Interviewer: What is the target, and where does the binder sit on it?

Designer: It is a DUF423-domain-containing protein from Trypanosomatidae. The site is mostly helical, with a stretch of small and hydrophobic residues bordered by polar and charged ones.

Interviewer: The target sequence is: MSANIRTALSGTNVPMMAAGLSGGLGVVLGALGSHAFLELMDTNQFKAYNIANQYHLVHSVAMLVVAAIAPRVAEPAATHFRRAYALFACGTLILASSRYIYSTVHKPHFLSKLPIMGGAMLAAGWVCVALGGSVTKH

The starting design, a 93-residue minibinder, is: HDDMKDIKKALRIALTILTLHAIQKVLTIGPITKKRKETKAKRDKYKADGKDEKKYEKAKALYKMLIDAINIDKEMLALTLQQIAVVIAGLLQ

Backbone model:
Amino acid sequence: MSANIRTALSGTNVPMMAAGLSGGLGVVLGALGSHAFLELMDTNQFKAYNIANQYHLVHSVAMLVVAAIAPRVAEPAATHFRRAYALFACGTLILASSRYIYSTVHKPHFLSKLPIMGGAMLAAGWVCVALGGSVTKH
Amino acid sequence: HDDMKDIKKALRIALTILTLHAIQKVLTIGPITKKRKETKAKRDKYKADGKDEKKYEKAKALYKMLIDAINIDKEMLALTLQQIAVVIAGLLQ
């Protein structure tokens, strides 16, 4: 195994890197909504697309922050922040992707429940953040 | 203070992402405004000509959508700027 490969990976916070990539994708998709996709959507679709894009960006930032916090705190707080990260990541994927598809393509019936599920996962993620914060203060 | 360095690094990355998003919103409002003005001129021309009701209705609908799109983009920019302000406040701690 090359020493260069080992050195390149040894300092990498993979969850933080993934959150940054998610945020970057959010910026690209926001630009696409206002350029390439603009005339493909009516007012309601464009509004839904932009709301999904804002949720995507906000929770990418939340993923960044919890990725930075989790390795710096003791258990059980660390577990709460890791759970928050997973819930934010999965909730963002489900909510944002289903809304982007709904806003730019046709309205598949099976996608109508996914934003609610994604939203519930995001809310649970914030509960986990609160639990982590309450334990860290002690 | 070493614990705060990792958190501040995450906040700087967040600031970069949010700033890029704000910039792209600013950069899109101008072209959409230009297209709105062009669409209004087409709508008024087709109404005055009276020759093609379908073209008039299409231009009318697109003009309304572009008005709404500008307002929605401005609202999203305002929300993004608020998020930027919060991140900056955190970095100044």

What are we judging its mutations on?

Designer: The structures are modelled and the effects on binding are predicted from them, so nothing here is measured. The binder meets the target mainly through two helices. Each step makes one mutation in the working design, the best binder so far, and is compared with it.

Interviewer: Is the binder worse after His21Met than at the start?

Designer: Yes, it is predicted to bind worse. His21, on the binder's first helix, hydrogen-bonds to the target's Gln54 and rests against Leu57. Methionine is flexible and lacks the polar ring, so it may fit this partly polar spot less well. That is an inference, since the variant has no reliable modelled pose.

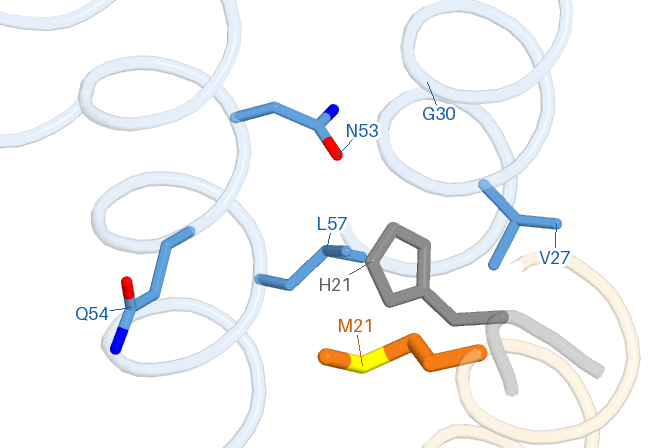
His21Met near target Val27, Gly30, Asn53, Gln54 and Leu57, with the old side chain gray, the new one orange and target residues blue. The close-ups each come from a single predicted structure, whose polar contacts are dashed; some don't hold up in repeat predictions, and the text doesn't count them.

Interviewer: Does Asp6Ile leave affinity intact?

Designer: No, predicted affinity drops. Asp6, early in the first helix, forms a salt bridge with the target's Arg72. Where isoleucine would sit is uncertain, but it cannot pair with a positive charge, which plausibly explains the loss.

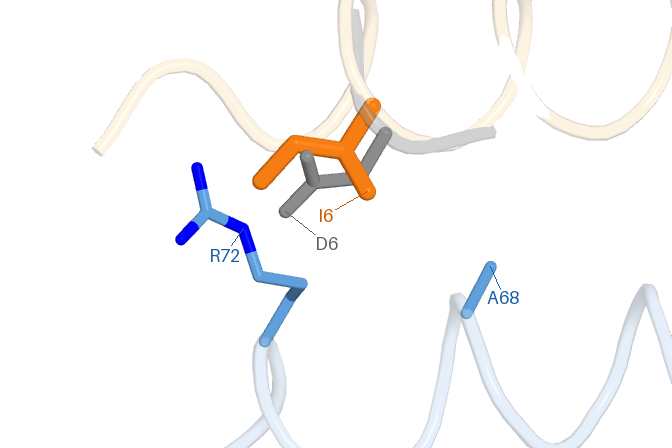
Asp6Ile, laid onto the earlier design's pose, beside target Ala68 and Arg72.

Interviewer: How does binding shift, if at all, with Ile72Leu?

Designer: It shifts downward in the prediction. Ile72, on the binder's second helix, nestles against the target's Phe46, Lys47 and Asn50. Leucine is the same size but branches farther from the backbone. Its contacts are unresolved, though the result suggests that shape matters here as well as hydrophobicity.

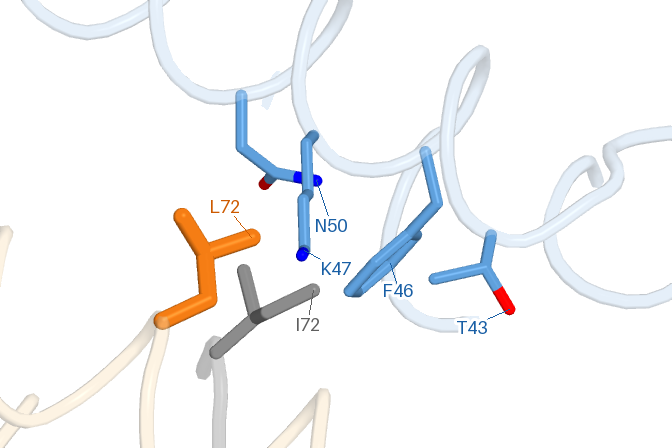
Ile72Leu with target Thr43, Phe46, Lys47 and Asn50.

Interviewer: Would Asp3Glu bind more weakly than the working design, or more strongly?

Designer: More weakly, by the prediction. Asp3, in the binder's opening loop, also makes a salt bridge with the target's Arg72. Glutamate keeps the charge and adds one carbon of reach. With no trustworthy structure for the variant, the contacts don't explain the drop.

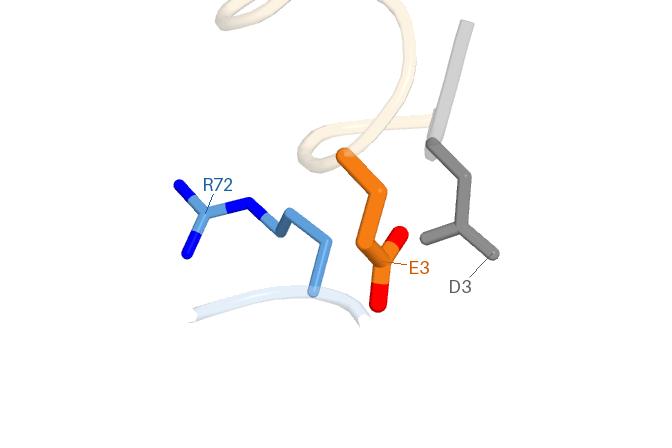
Asp3Glu beside target Arg72.

Interviewer: Does Ile72Trp improve or worsen binding?

Designer: It worsens predicted binding. A large double ring replaces the compact isoleucine lying against the target's Phe46, Lys47 and Asn50, and no clear arrangement emerges. Taken with leucine, this suggests a surface that suits isoleucine's particular shape.

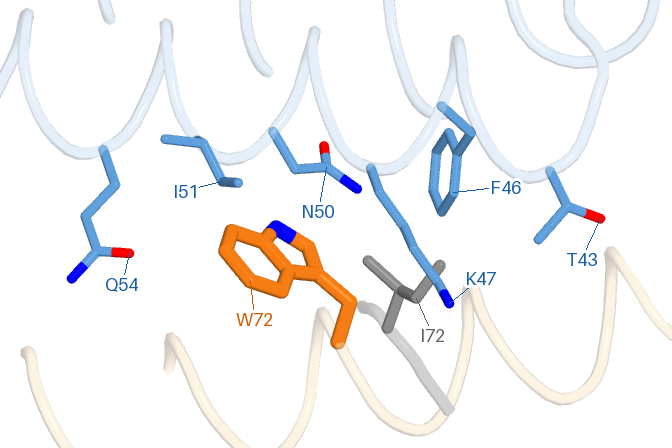
Ile72Trp among target Thr43, Phe46, Lys47, Asn50, Ile51 and Gln54.

Interviewer: Is the binder worse after Ala14Tyr?

Designer: Yes, it is expected to bind far worse. Ala14, in the first helix, sets its methyl group against the target's Val61. Tyrosine cannot be placed with confidence, but where alanine already reaches the target, there is probably no room for an aromatic ring.

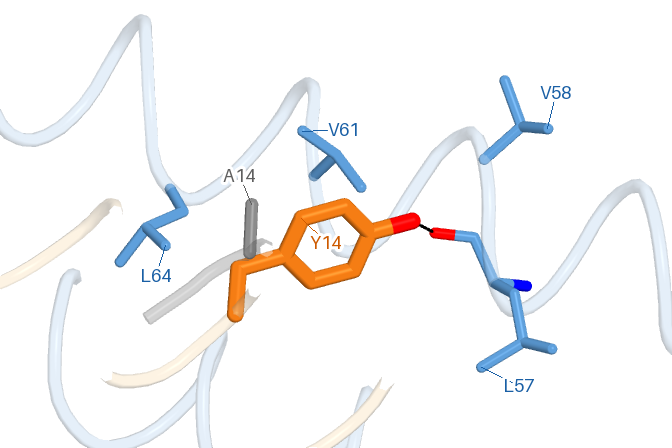
Ala14Tyr with target Leu57, Val58, Val61 and Leu64.

Interviewer: Does affinity hold up with Leu66Glu?

Designer: No, computed affinity falls. Leu66, on the second helix, only grazes the target's Leu38, and the variant's pose is uncertain. A charge may be unwelcome beside that hydrophobic residue, but so light a contact explains little.

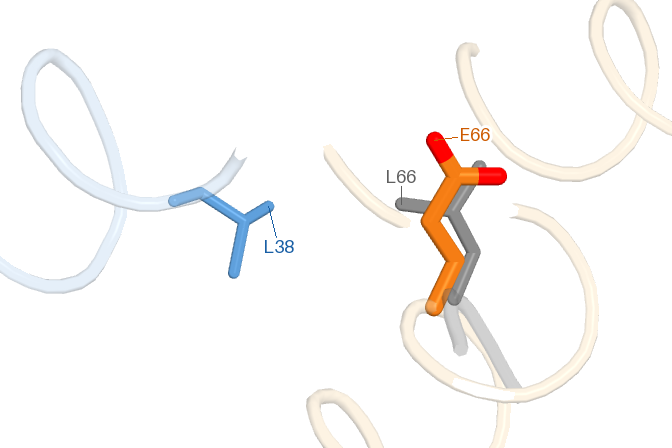
Leu66Glu beside target Leu38.

Interviewer: Which way, if either, does binding move with Gln24Asp?

Designer: Predicted binding moves upward, so this becomes the working design. Gln24, in the first helix, lies against the target's Ala31. The shorter aspartate keeps that contact and adds a hydrogen bond to the target's His35. Elsewhere, binder Gln83 gains a hydrogen bond to target Gln54, while binder Asp2 loses its backbone hydrogen bond to target Arg72. A shorter side chain may let the surfaces settle together better.

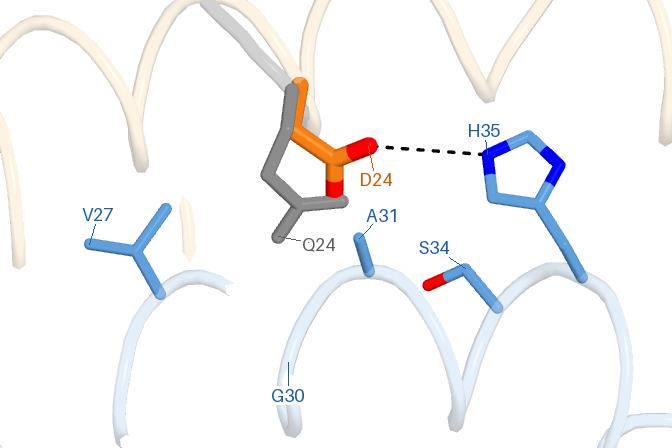
Gln24Asp with target Val27, Gly30, Ala31, Ser34 and His35.

Interviewer: Would adding Asp68Leu make binding weaker or stronger?

Designer: Weaker, according to the model. Asp68, on the second helix, both touches and hydrogen-bonds to the target's Thr43. Leucine's placement is unclear, but its side chain cannot accept a hydrogen bond, which is a likely cost.

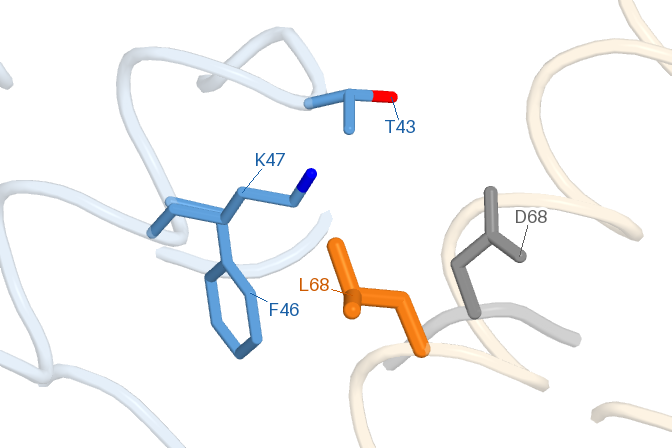
Asp68Leu near target Thr43, Phe46 and Lys47.

Interviewer: Does Ala14Trp help or hurt binding?

Designer: It hurts predicted binding badly. Alanine's close contact with the target's Val61 gives way to a complex with no dependable pose. Tryptophan and tyrosine both fare poorly here, which supports the idea that the first helix runs too close to the target to carry bulk at this position.

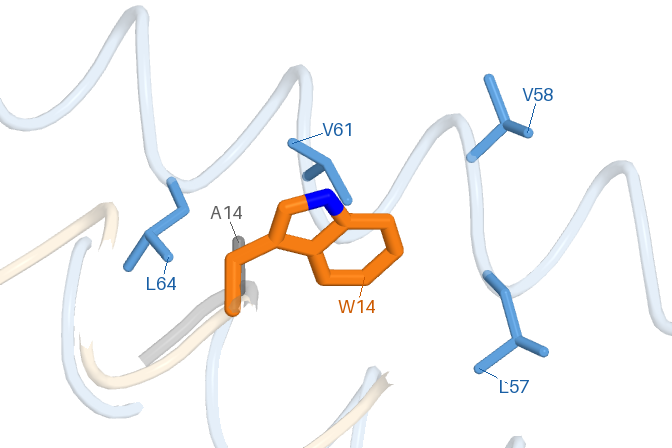
Ala14Trp with target Leu57, Val58, Val61 and Leu64.

Interviewer: Is the His21Arg variant a worse binder than the working design?

Designer: Yes, it is predicted to be worse. His21 still meets the target's Gln54 and Leu57 in the working design, whereas arginine's contacts cannot be established. Arginine can donate hydrogen bonds, but it is long and charged. Since methionine also loses ground, histidine's compact ring may be what fits.

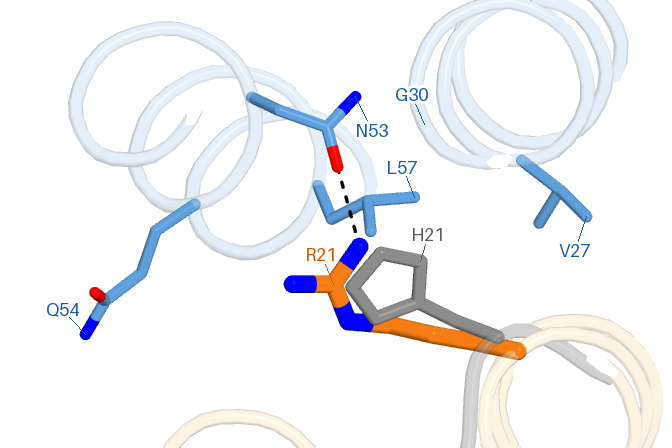
His21Arg near target Val27, Gly30, Asn53, Gln54 and Leu57.

Interviewer: Does Met65Asn preserve affinity?

Designer: No, modelled affinity declines. Met65, on the second helix, lies across the target's Leu38, Asp42 and Phe46. The variant gives no firm picture, but a short, polar asparagine probably cannot cover the leucine and phenylalanine as methionine does.

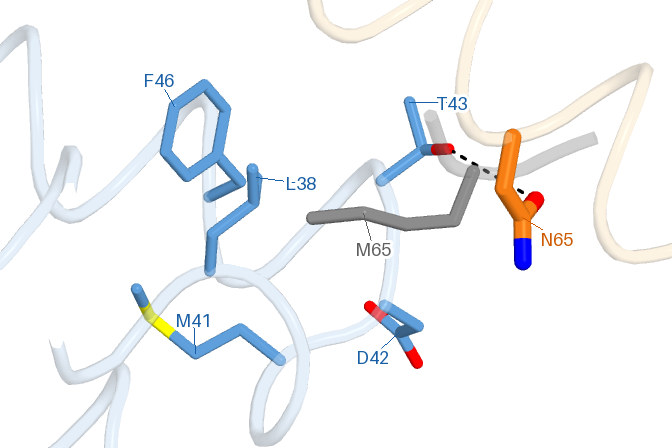
Met65Asn among target Leu38, Met41, Asp42, Thr43 and Phe46.

Interviewer: How does binding respond, if at all, to Met76Tyr?

Designer: It is predicted to fall sharply. Met76, also on the second helix, presses against the target's Asn50 and Gln54, with a backbone hydrogen bond to the latter. Tyrosine's rigid ring may not fit where methionine can bend, though the new geometry is too uncertain to confirm that.

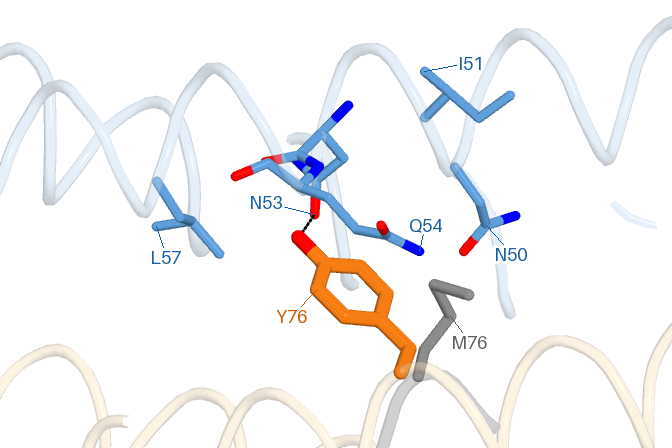
Met76Tyr with target Asn50, Ile51, Asn53, Gln54 and Leu57.

Interviewer: Would Asp24Asn bind more weakly or more strongly?

Designer: Probably neither, as the predictions are roughly equal, and Asp24 stays. Asparagine loses the hydrogen bond to the target's His35 and only brushes Val27 and Ala31, while binder Asp73 gains a hydrogen bond to target Ser34 and contact with Phe46. Those gains may compensate. Alternatively, being shorter than glutamine may matter more at this position than the charge or the hydrogen bond.

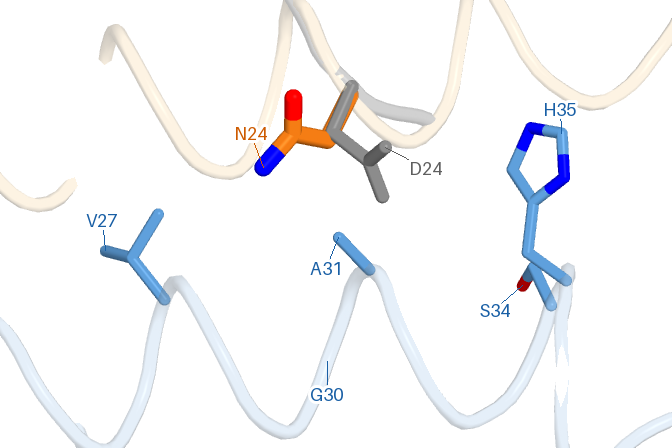
Asp24Asn with target Val27, Gly30, Ala31, Ser34 and His35.

Interviewer: Does Leu18Gln improve or worsen binding?

Designer: It worsens it greatly in the prediction. Leu18 sits one helical turn from Ala14 and shares its target partner, Val61. There is no reliable pose for glutamine, but burying a polar amide against valine would probably cost its hydrogen bonds to water without replacing them.

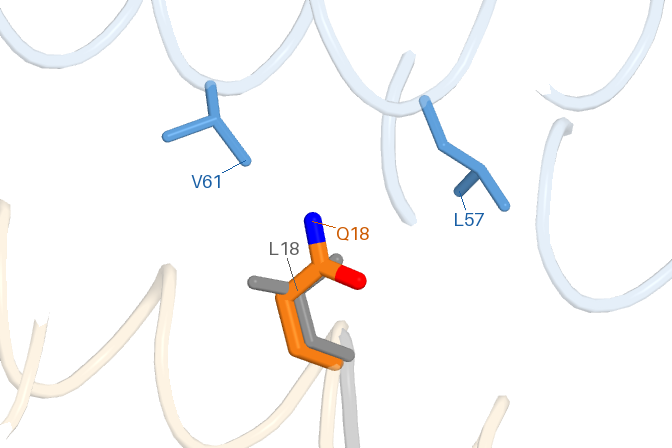
Leu18Gln beside target Leu57 and Val61.

Interviewer: Is the binder worse after Pro31Tyr?

Designer: No, it is predicted to bind better, and Tyr31 joins Asp24 in the working design. Pro31, in the first helix, has no consistent contact with the target, whereas tyrosine reaches the target's His35. Binder Asp73 gains a hydrogen bond to target Ser34 and contact with Phe46, while binder His21 loses its hydrogen bond to Gln54. Both the new ring contact and the removal of a proline from a helix could contribute.

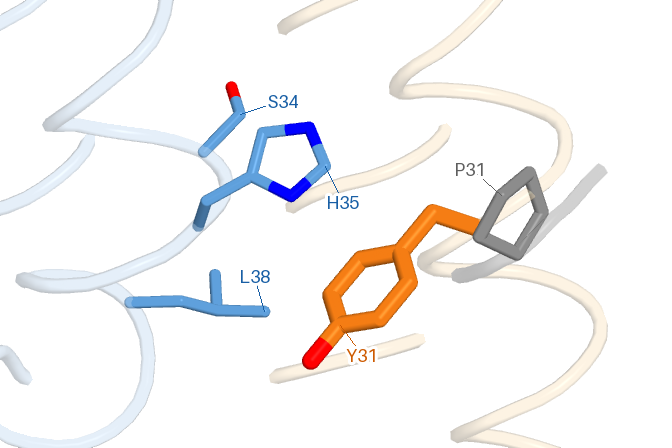
Pro31Tyr near target Ser34, His35 and Leu38.

Interviewer: Does Thr28Ala leave affinity unchanged?

Designer: No, predicted affinity rises by a large margin, and the mutation is kept. Thr28, in the first helix, sits against the target's Ser34 and His35, which alanine only skims. Binder Leu79 gains contact with target Gln54, and binder Met76 loses its backbone hydrogen bond to that residue. The contacts alone don't explain so large a gain. Alanine may relieve crowding, and it generally favors a helix more than threonine does.

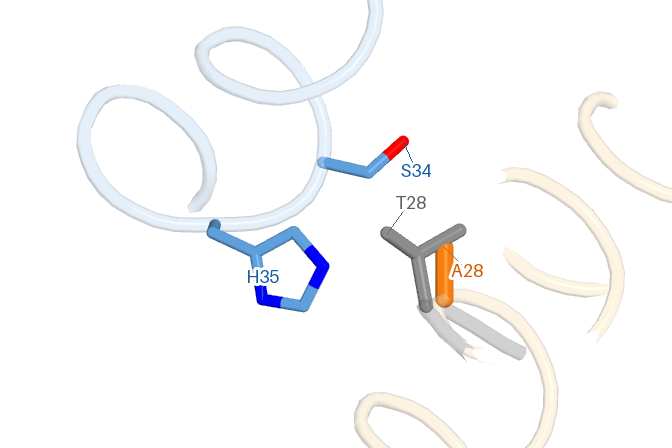
Thr28Ala beside target Ser34 and His35.

Interviewer: Which design comes out best overall?

Designer: The one carrying Gln24Asp/Thr28Ala/Pro31Tyr. It is predicted to bind far better than the start, and its interface is modelled with confidence.

Its sequence is: HDDMKDIKKALRIALTILTLHAIDKVLAIGYITKKRKETKAKRDKYKADGKDEKKYEKAKALYKMLIDAINIDKEMLALTLQQIAVVIAGLLQ

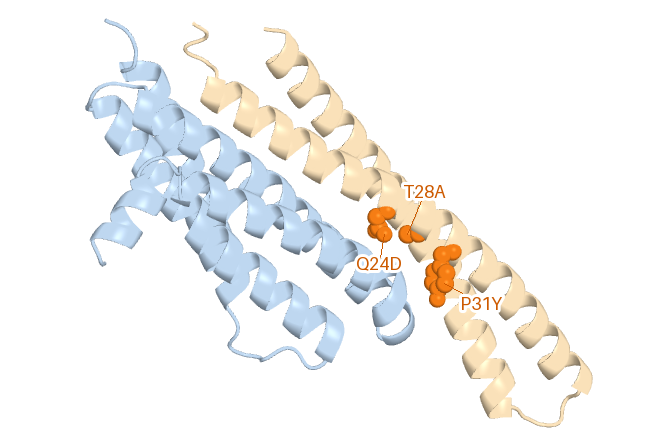
The final complex, with the target pale blue, the binder pale orange and the Gln24Asp/Thr28Ala/Pro31Tyr side chains as orange spheres.

Interviewer: So what does this target want from a binder?

Designer: The predictions favor a first helix that fits closely, with small Ala14 and hydrophobic Leu18 against the target's Val61, and His21 against its Leu57. Near the target's Ala31, Ser34 and His35, they favor a short aspartate or asparagine at binder position 24, alanine at 28 and tyrosine at 31. Asp24's hydrogen bond to His35 is absent from the final model, which again points toward size.

On the second helix, they favor Met65 over the target's Leu38 and Phe46, Ile72 against Phe46, Lys47 and Asn50, and flexible Met76 beside Asn50 and Gln54. Aspartate is preferred at binder position 68, facing the target's Thr43, and at 3 and 6, near its Arg72, although the starting salt bridges there do not persist in the final model.

The largest predicted penalties come from aromatic bulk at binder positions 14 and 76 and a polar amide at 18, so avoid those first. A negative charge at 66 is also disfavored, and even conservative swaps at 3 and 72 carry a predicted cost.